# Side-chain replacements in a minibinder against a carboxypeptidase regulatory-like domain-containing protein

The target is a carboxypeptidase regulatory-like domain-containing protein from Bacteroidota.

Target sequence: MKNLLLFCVLLLFVSCNSDTNGIPCTEEARAGLNVTVRDAQTTNYLGIGTTIVATDGTYSETLQFIEGIIPSFAGAWEREGNYTLTVSAQGFTTFVSETITVASDECHVIPQQVEISLQPE

Starting binder sequence: GVSSREAQEAVRKFIEVLRRYFPGMSPEELERLERRMLRFLRRLRRRDPEAYEILAAIIIYLVEELA

The two are predicted to dock like this:
């Protein structure tokens, strides 16, 4: 019985052709949190070696590092919440942000762009 | 009723259950499913609160029974 119920729930989400019969929303997922991190002394962007944990009550996730000319971090993909970011990197004092609220409109989370400077130890 | 926070947690745990039951599903497929479930439940809550409560309760039940 439980396996049948699991299968039915999966079919519901896999079978949806469009999220929005009659009300168009774009299909792409949106990151609720989009973060860049700088060395406060040099102003250089920090990428590999930096870890950002987003916490919303008992929920936590490590933000996905996105390589590029400007390295960035993304998460809270379609997830609302009241997030605190803990940003750490070797040689830097760990930074803890104020609360960042991720809300949504009818279709998607509303992305929050966050810039953080880390202080060298 | 099932709050938005409770539903979001249930979805996350449901994806972890699926990871165990279907180890052949790629991480990308599971992420796409998770995001689809989150958006669907959020929109269902706005449009049909009764259906939302039933579906959210079913997901929570499955997580508890299959965890």
């Amino acid at each position: 019985m439980k396996n049948l119920l699991l299968f039915c729930v999966l079919l519901l989400f896999v079978s949806c052709n469009s999220d929005t019969n009659g009300i168009p929303c774009t299909e792409e997922a949106r990151a609720g949190l989009n973060v860049t991190v700088r060395d406060a002394q040099t102003t250089n962007y920090l990428g590999i070696g930096t870890t950002i944990v987003a916490t919303d009550g008992t929920y936590s996730e490590t933000l996905q590092f996105i390589e590029g000319i400007i390295p960035s971090f993304a998460g809270a993909w379609e997830r609302e919440g009241n997030y605190t970011l803990t940003v750490s990197a070797q040689g830097f004092t760990t930074f803890v942000s104020e609360t960042i609220t991720v809300a949504s409109d009818e279709c998607h989370v509303i992305p929050q762009q966050v810039e953080i400077s880390l202080q060298p130890e | 009723g099932v709050s938005s926070r409770e539903a979001q947690e249930a979805v996350r745990k449901f994806i972890e259950v699926l990871r165990r039951y279907f180890p052949g599903m790629s991480p990308e497929e599971l992420e796409r499913l998770e995001r689809r479930m989150l958006r669907f439940l959020r929109r269902l809550r706005r449009r049909d609160p009764e259906a939302y409560e039933i579906l959210a309760a079913i997901i929570i039940y499955l997580v508890e029974e299959l965890a």

All structures and binding effects described here are computed, and none is measured.

## 1. Variant R12->F

Once R12->F is made, the binder is predicted to hold the target far more loosely. Arginine 12, in the binder's first helix, lies against target Y59, whereas phenylalanine meets target R79 instead. Binder R5 also loses its hydrogen bond to the backbone of target D56. New contacts elsewhere apparently fail to compensate, and the starting design remains the best design so far.

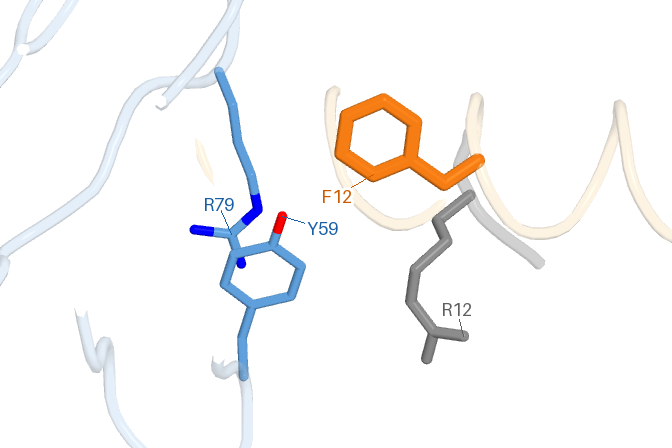
R12->F beside target Y59 and R79, with the old side chain in gray, the new one in orange and target residues in blue. In every panel, a dashed line is a polar contact in that particular model; the text goes by what most predictions agree on, which may be fewer bonds.

## 2. Variant M37->F

Put simply, M37->F makes this binder stick much less tightly in the prediction. Methionine 37, in the binder's second helix, rests against target F13. With phenylalanine, the complex cannot be modelled reliably, so the new contacts are unknown. A rigid ring may fit poorly where a flexible chain can adapt. Methionine stays.

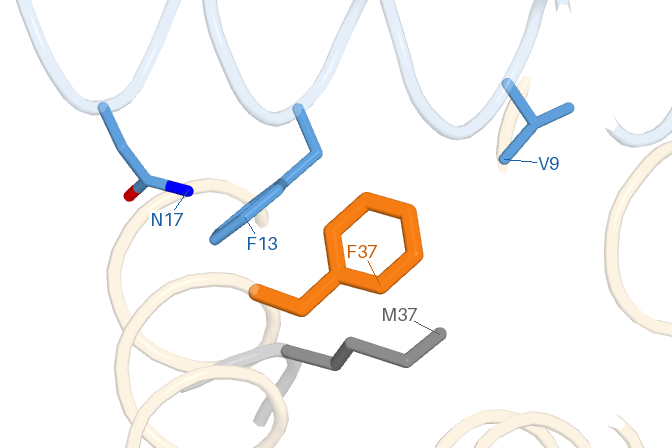
M37->F with target V9, F13 and N17.

## 3. Variant L66->I

With L66->I, predicted binding suffers severely. Leucine 66, near the end of the binder's third helix, touches target K2, while the isoleucine variant has no dependable placement on the target. Branching next to the backbone suits a helix less well, but the contacts do not explain so large an effect. Leucine is kept.

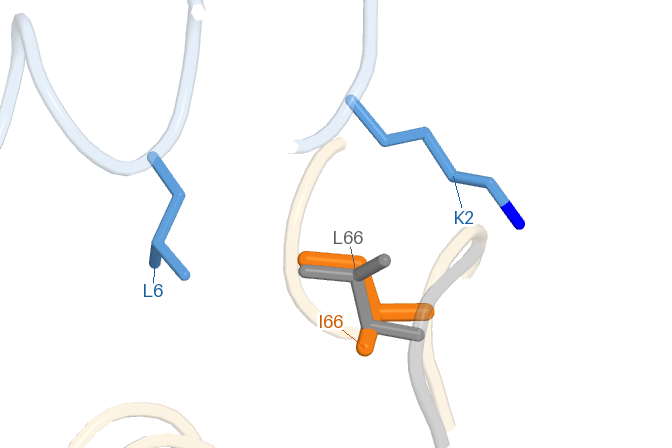
L66->I with target K2 and L6.

## 4. Variant R35->Y

R35->Y greatly weakens modelled binding to the target. Arginine 35, in the binder's second helix, lies against target A29 and W77, and tyrosine keeps these partners while adding E78. Despite further gains nearby, binder L38 leaves target R79, and binder R5 and R39 lose hydrogen bonds to the target backbone. The ring may unsettle its neighbours, or the positive charge may be missed near this acidic loop. Arginine is retained.

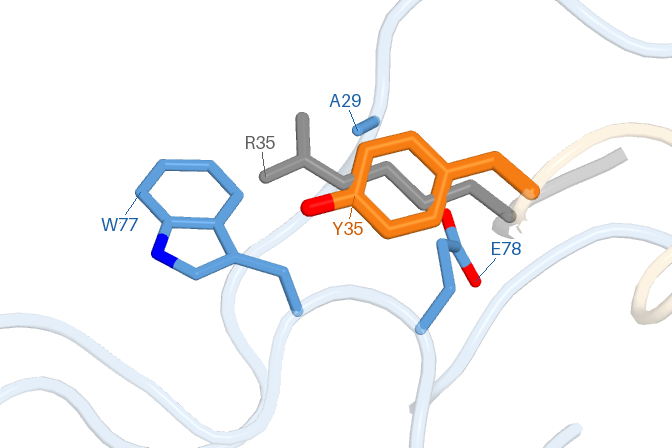
R35->Y with target A29, W77 and E78.

## 5. Variant E65->D

Once E65->D is introduced, the binder is expected to grip the target far more loosely. Glutamate 65, in the binder's third helix, lies along target K2 and forms a salt bridge with it. The aspartate variant yields no trustworthy complex. Aspartate has the same charge but is one carbon shorter, which suggests that reach matters here. The replacement is dropped.

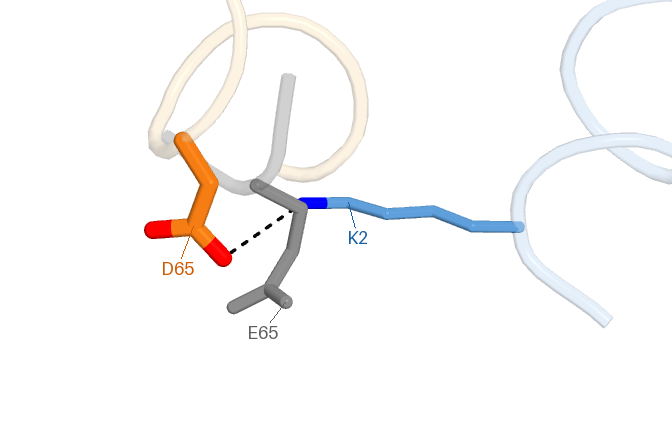
E65->D with target K2.

## 6. Variant E9->I

In short, E9->I makes this binder stick less tightly in the model. Glutamate 9, in the binder's first helix, has no lasting contact with the target. Isoleucine only grazes target T58 and R79, while binder R12 gains a hydrogen bond to target Y59. A hydrophobic group left largely exposed probably offers little, although the contacts give no clear cause for the decline. Glutamate stays.

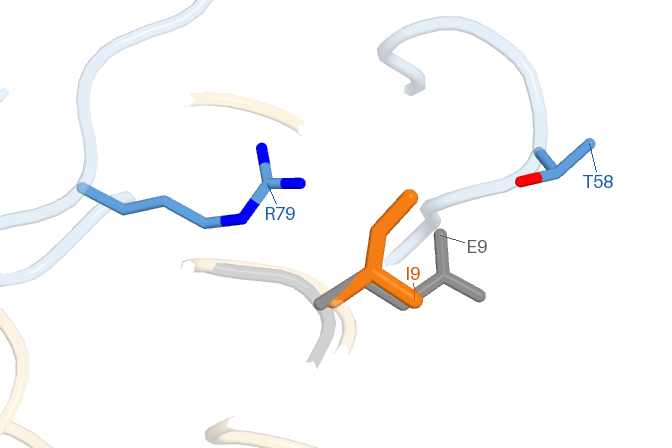
E9->I with target T58 and R79.

## 7. Variant E65->V

As for E65->V, computed binding suffers heavily. Valine still touches target K2 but cannot form glutamate's salt bridge. Farther away, binder R36 and R46 gain polar contacts, while binder L38 and R39 part from target R79 and H108, respectively. Taken with the aspartate result, this suggests that position 65 needs both length and negative charge. The best design so far is unchanged.

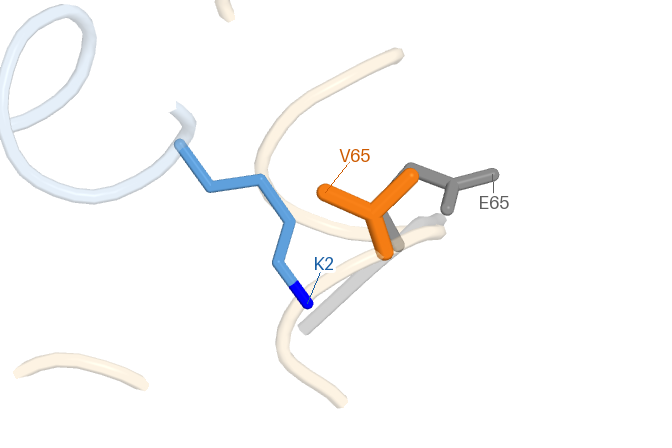
E65->V with target K2.

## 8. Variant R46->K

R46->K is predicted to weaken binding sharply. Arginine 46, in the binder's second helix, hydrogen-bonds to the backbone of target D105 and rests against target E106. With lysine, the binder's position is too uncertain to interpret. Since the charge is preserved, arginine's longer reach and broad hydrogen-bonding head are plausibly what this loop needs. Arginine is kept.

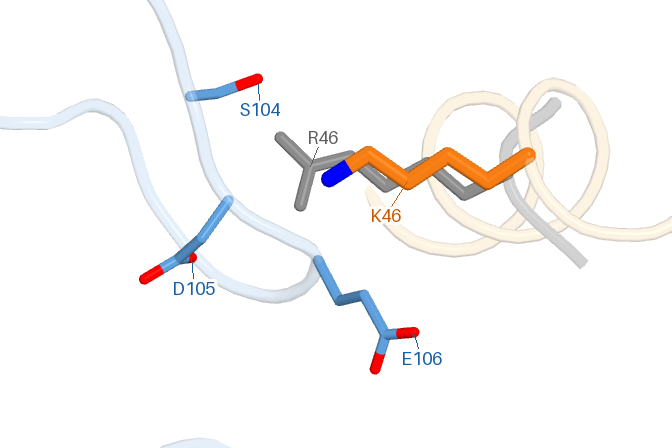
R46->K with target S104, D105 and E106.

## 9. Variant M37->W

Once M37->W is in place, the modelled binder holds the target much more loosely. Tryptophan replaces the methionine that meets target F13 and, like phenylalanine, gives no reliable bound structure. Both aromatic results are consistent with limited room in this part of the binder's second helix, though neither demonstrates a clash. Methionine again stays.

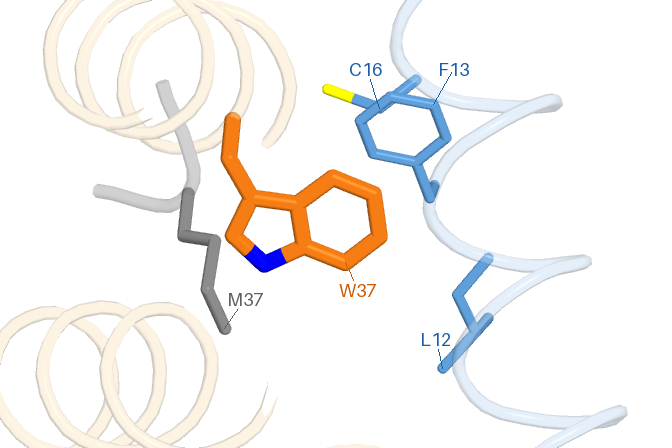
M37->W with target L12, F13 and C16.

## 10. Variant L62->R

Put plainly, L62->R is expected to make this binder stick far less tightly. Leucine 62, in the binder's third helix, fits against L5 and V9 on the target's hydrophobic helix. No credible arrangement emerges with arginine. The likely difficulty is the cost of drawing a charged group out of water and into a nonpolar patch. Leucine is retained.

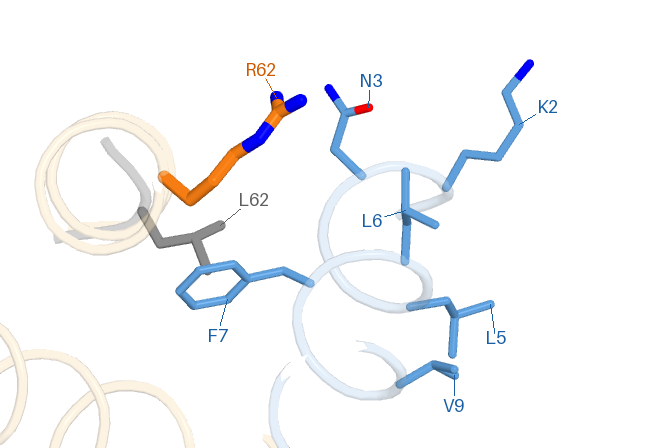
L62->R with target K2, N3, L5, L6, F7 and V9.

## 11. Variant L33->M

In the case of L33->M, predicted binding falls steeply. Leucine 33, in the binder's second helix, only brushes target L10 and F13, yet the methionine variant cannot be placed with any certainty. Such light contacts do not account for the result. Leucine may instead help to hold the binder's own helices together, and it remains in the design.

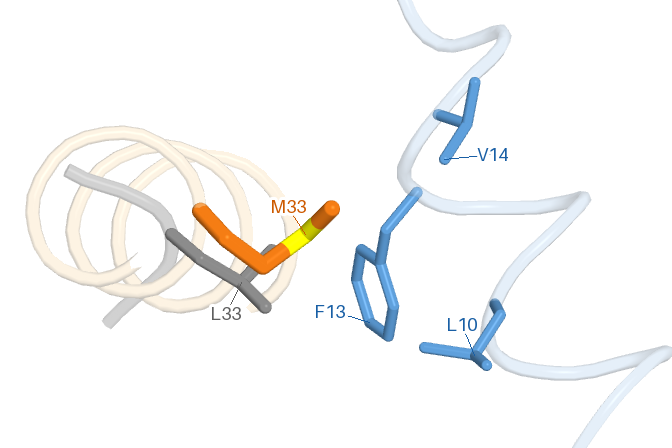
L33->M with target L10, F13 and V14.

## 12. Variant L38->S

L38->S substantially weakens computed binding. Leucine 38, in the binder's second helix, lies against target E78 and R79, charged residues whose carbon stems can still shelter a hydrophobic partner. Serine leaves the bound structure unresolved. Being small, polar and less favorable in a helix, it probably supplies neither the surface nor the support that leucine does. The replacement is discarded.

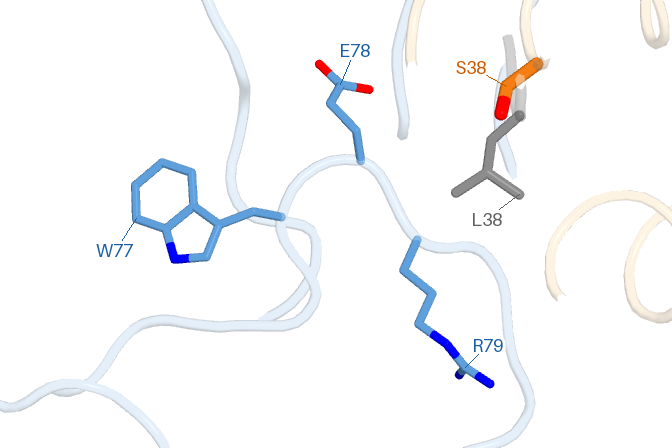
L38->S with target W77, E78 and R79.

## 13. Variant S3->D

Once S3->D is made, the binder is predicted to attach far more loosely. Serine 3 sits in the loop before the binder's first helix and makes no persistent contact with the target. The aspartate variant has no well-defined binding position. Added negative charge might be unwelcome near the target's acidic residues, but no contact explains the outcome. Serine stays.

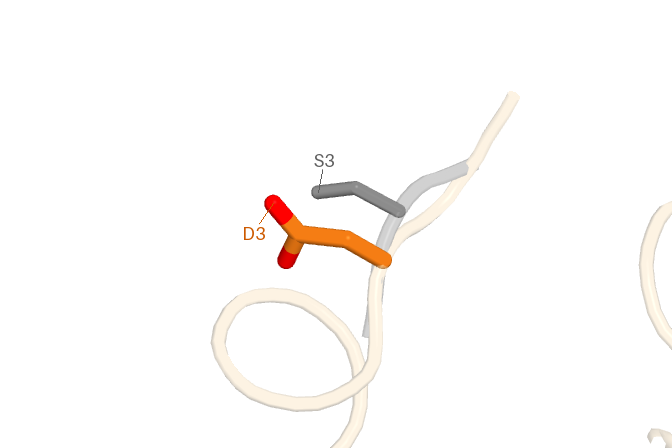
S3->D, with no target residue close enough to be drawn.

## 14. Variant S4->R

Put simply, S4->R makes this binder stick more tightly in the prediction. Serine 4, in the binder's first helix, hydrogen-bonds to target E80, whereas arginine lies along that glutamate and forms a salt bridge with it. Binder Q8 gains a hydrogen bond to target R79, binder R43 gains one to the backbone of target E106, and binder R46 also pairs with target E80.

Binder R5 and R39 give up hydrogen bonds to the target backbone, and binder L38 leaves target R79. The balance probably reflects better charge matching around the acidic loop. This variant becomes the best design so far.

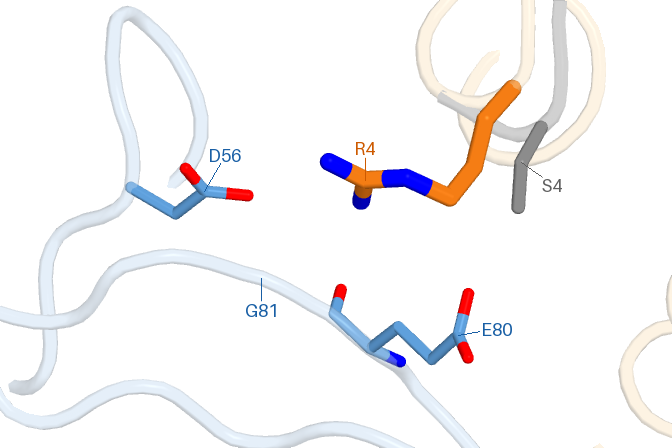
S4->R with target D56, E80 and G81.

## 15. Variant R12->F with R4 present

When R12->F is applied to the design carrying R4, modelled binding suffers greatly. Binder position 12 again trades target Y59 for R79. Although new salt bridges appear elsewhere, binder R4 no longer lies along target E80, binder Q8 loses its hydrogen bond to target R79, and binder R35 again leaves target W77. In both backgrounds, the ring seems to disturb how the binder sits on this loop. The design with S4->R alone is carried forward.

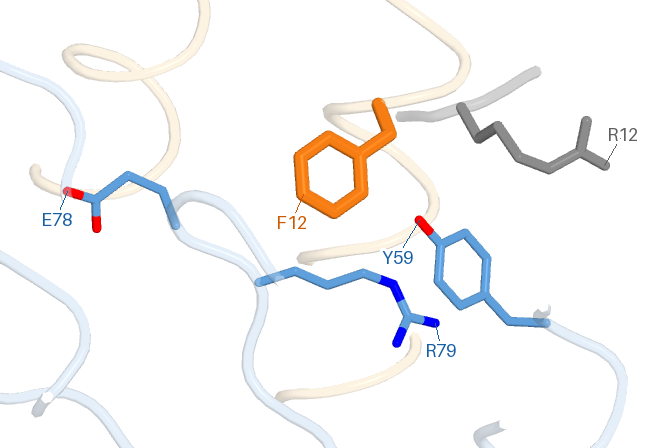
R12->F with target Y59, E78 and R79.

## 16. Variant F40->K

F40->K strengthens predicted binding to the target. In the best design so far, phenylalanine 40 of the second helix contacts target L12 and F13. Lysine keeps only F13, which binder L41 now also touches. Binder R39 and R43 form salt bridges with target E27 and E106, respectively, while giving up backbone hydrogen bonds, and R39 leaves target H108.

Lysine may suit the boundary between the target's hydrophobic helix and its acidic loops, offering a carbon chain to one and a positive charge near the other. It makes no salt bridge itself, so some of the benefit may be indirect. This variant becomes the best design so far.

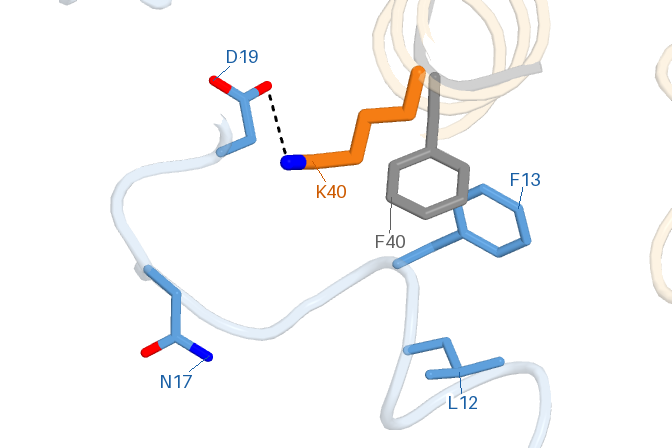
F40->K with target L12, F13, N17 and D19.

## 17. Variant R5->E

Once R5->E is introduced, the binder is expected to bind about as before. Arginine 5, in the binder's first helix, forms a salt bridge with target D56, while glutamate finds no stable partner. Binder R4 gains a hydrogen bond to the backbone of target E80. The lost bridge may contribute little, or the new bond may offset it. With no clear advantage, the replacement is not carried forward.

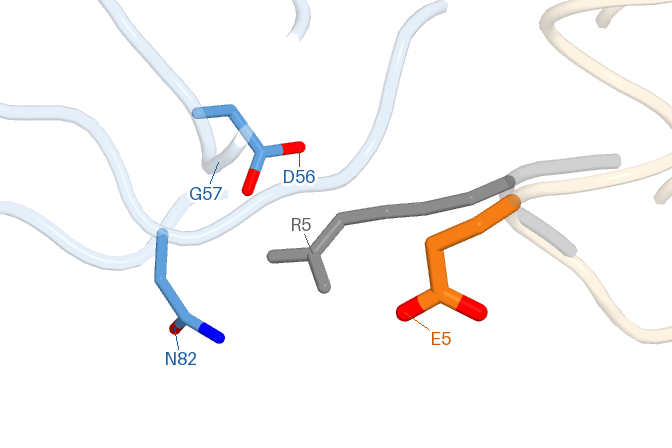
R5->E with target D56, G57 and N82.

## What the predictions favor

The best design overall carries S4->R + F40->K. It is predicted to bind far better than the starting design, and its interface is modelled with confidence.

Final binder sequence: GVSRREAQEAVRKFIEVLRRYFPGMSPEELERLERRMLRKLRRLRRRDPEAYEILAAIIIYLVEELA

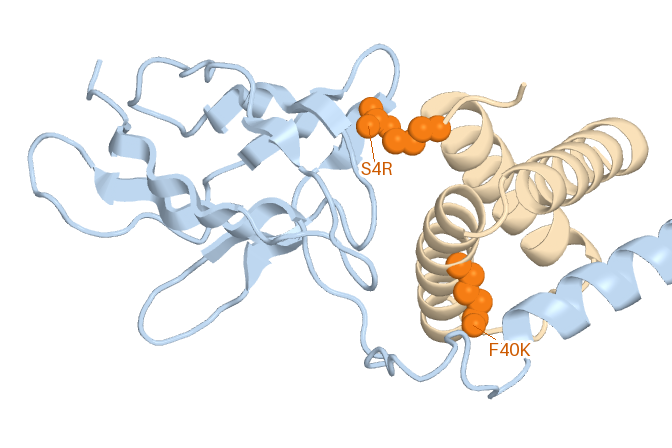
The final complex, with the target in pale blue, the binder in pale orange and the side chains changed by S4->R + F40->K as orange spheres.

Against the target's helix, from L5 to F13, the predictions favor a fitted hydrophobic surface. Binder F14, L18, I58, Y61 and L62 cover the earlier turns, while M37, L41, L55 and I59 surround target F13. At the edges, they favor glutamate at binder position 65, long enough to pair with target K2, and lysine over phenylalanine at position 40.

Against the target's acidic loops, they favor long, positive side chains. Binder R4 pairs with target E80, R36 and R39 with E27, R42 with E78, R43 with D19 and E106, and R47 with E106. Binder Q8 and R46 add hydrogen bonds to the target backbone, while R35 and L38 lie against target W77 and E78. The salt bridge from binder R5 appears dispensable.

On the binder, the predictions argue against aromatic rings at positions 12, 35 and 37, a positive charge at 62, shorter side chains at 38, 46 and 65, isoleucine at 9 and aspartate at 3. Even conservative replacements of L33 and L66 are disfavored, although those results, like several of the large losses, come from complexes too uncertain to reveal a cause.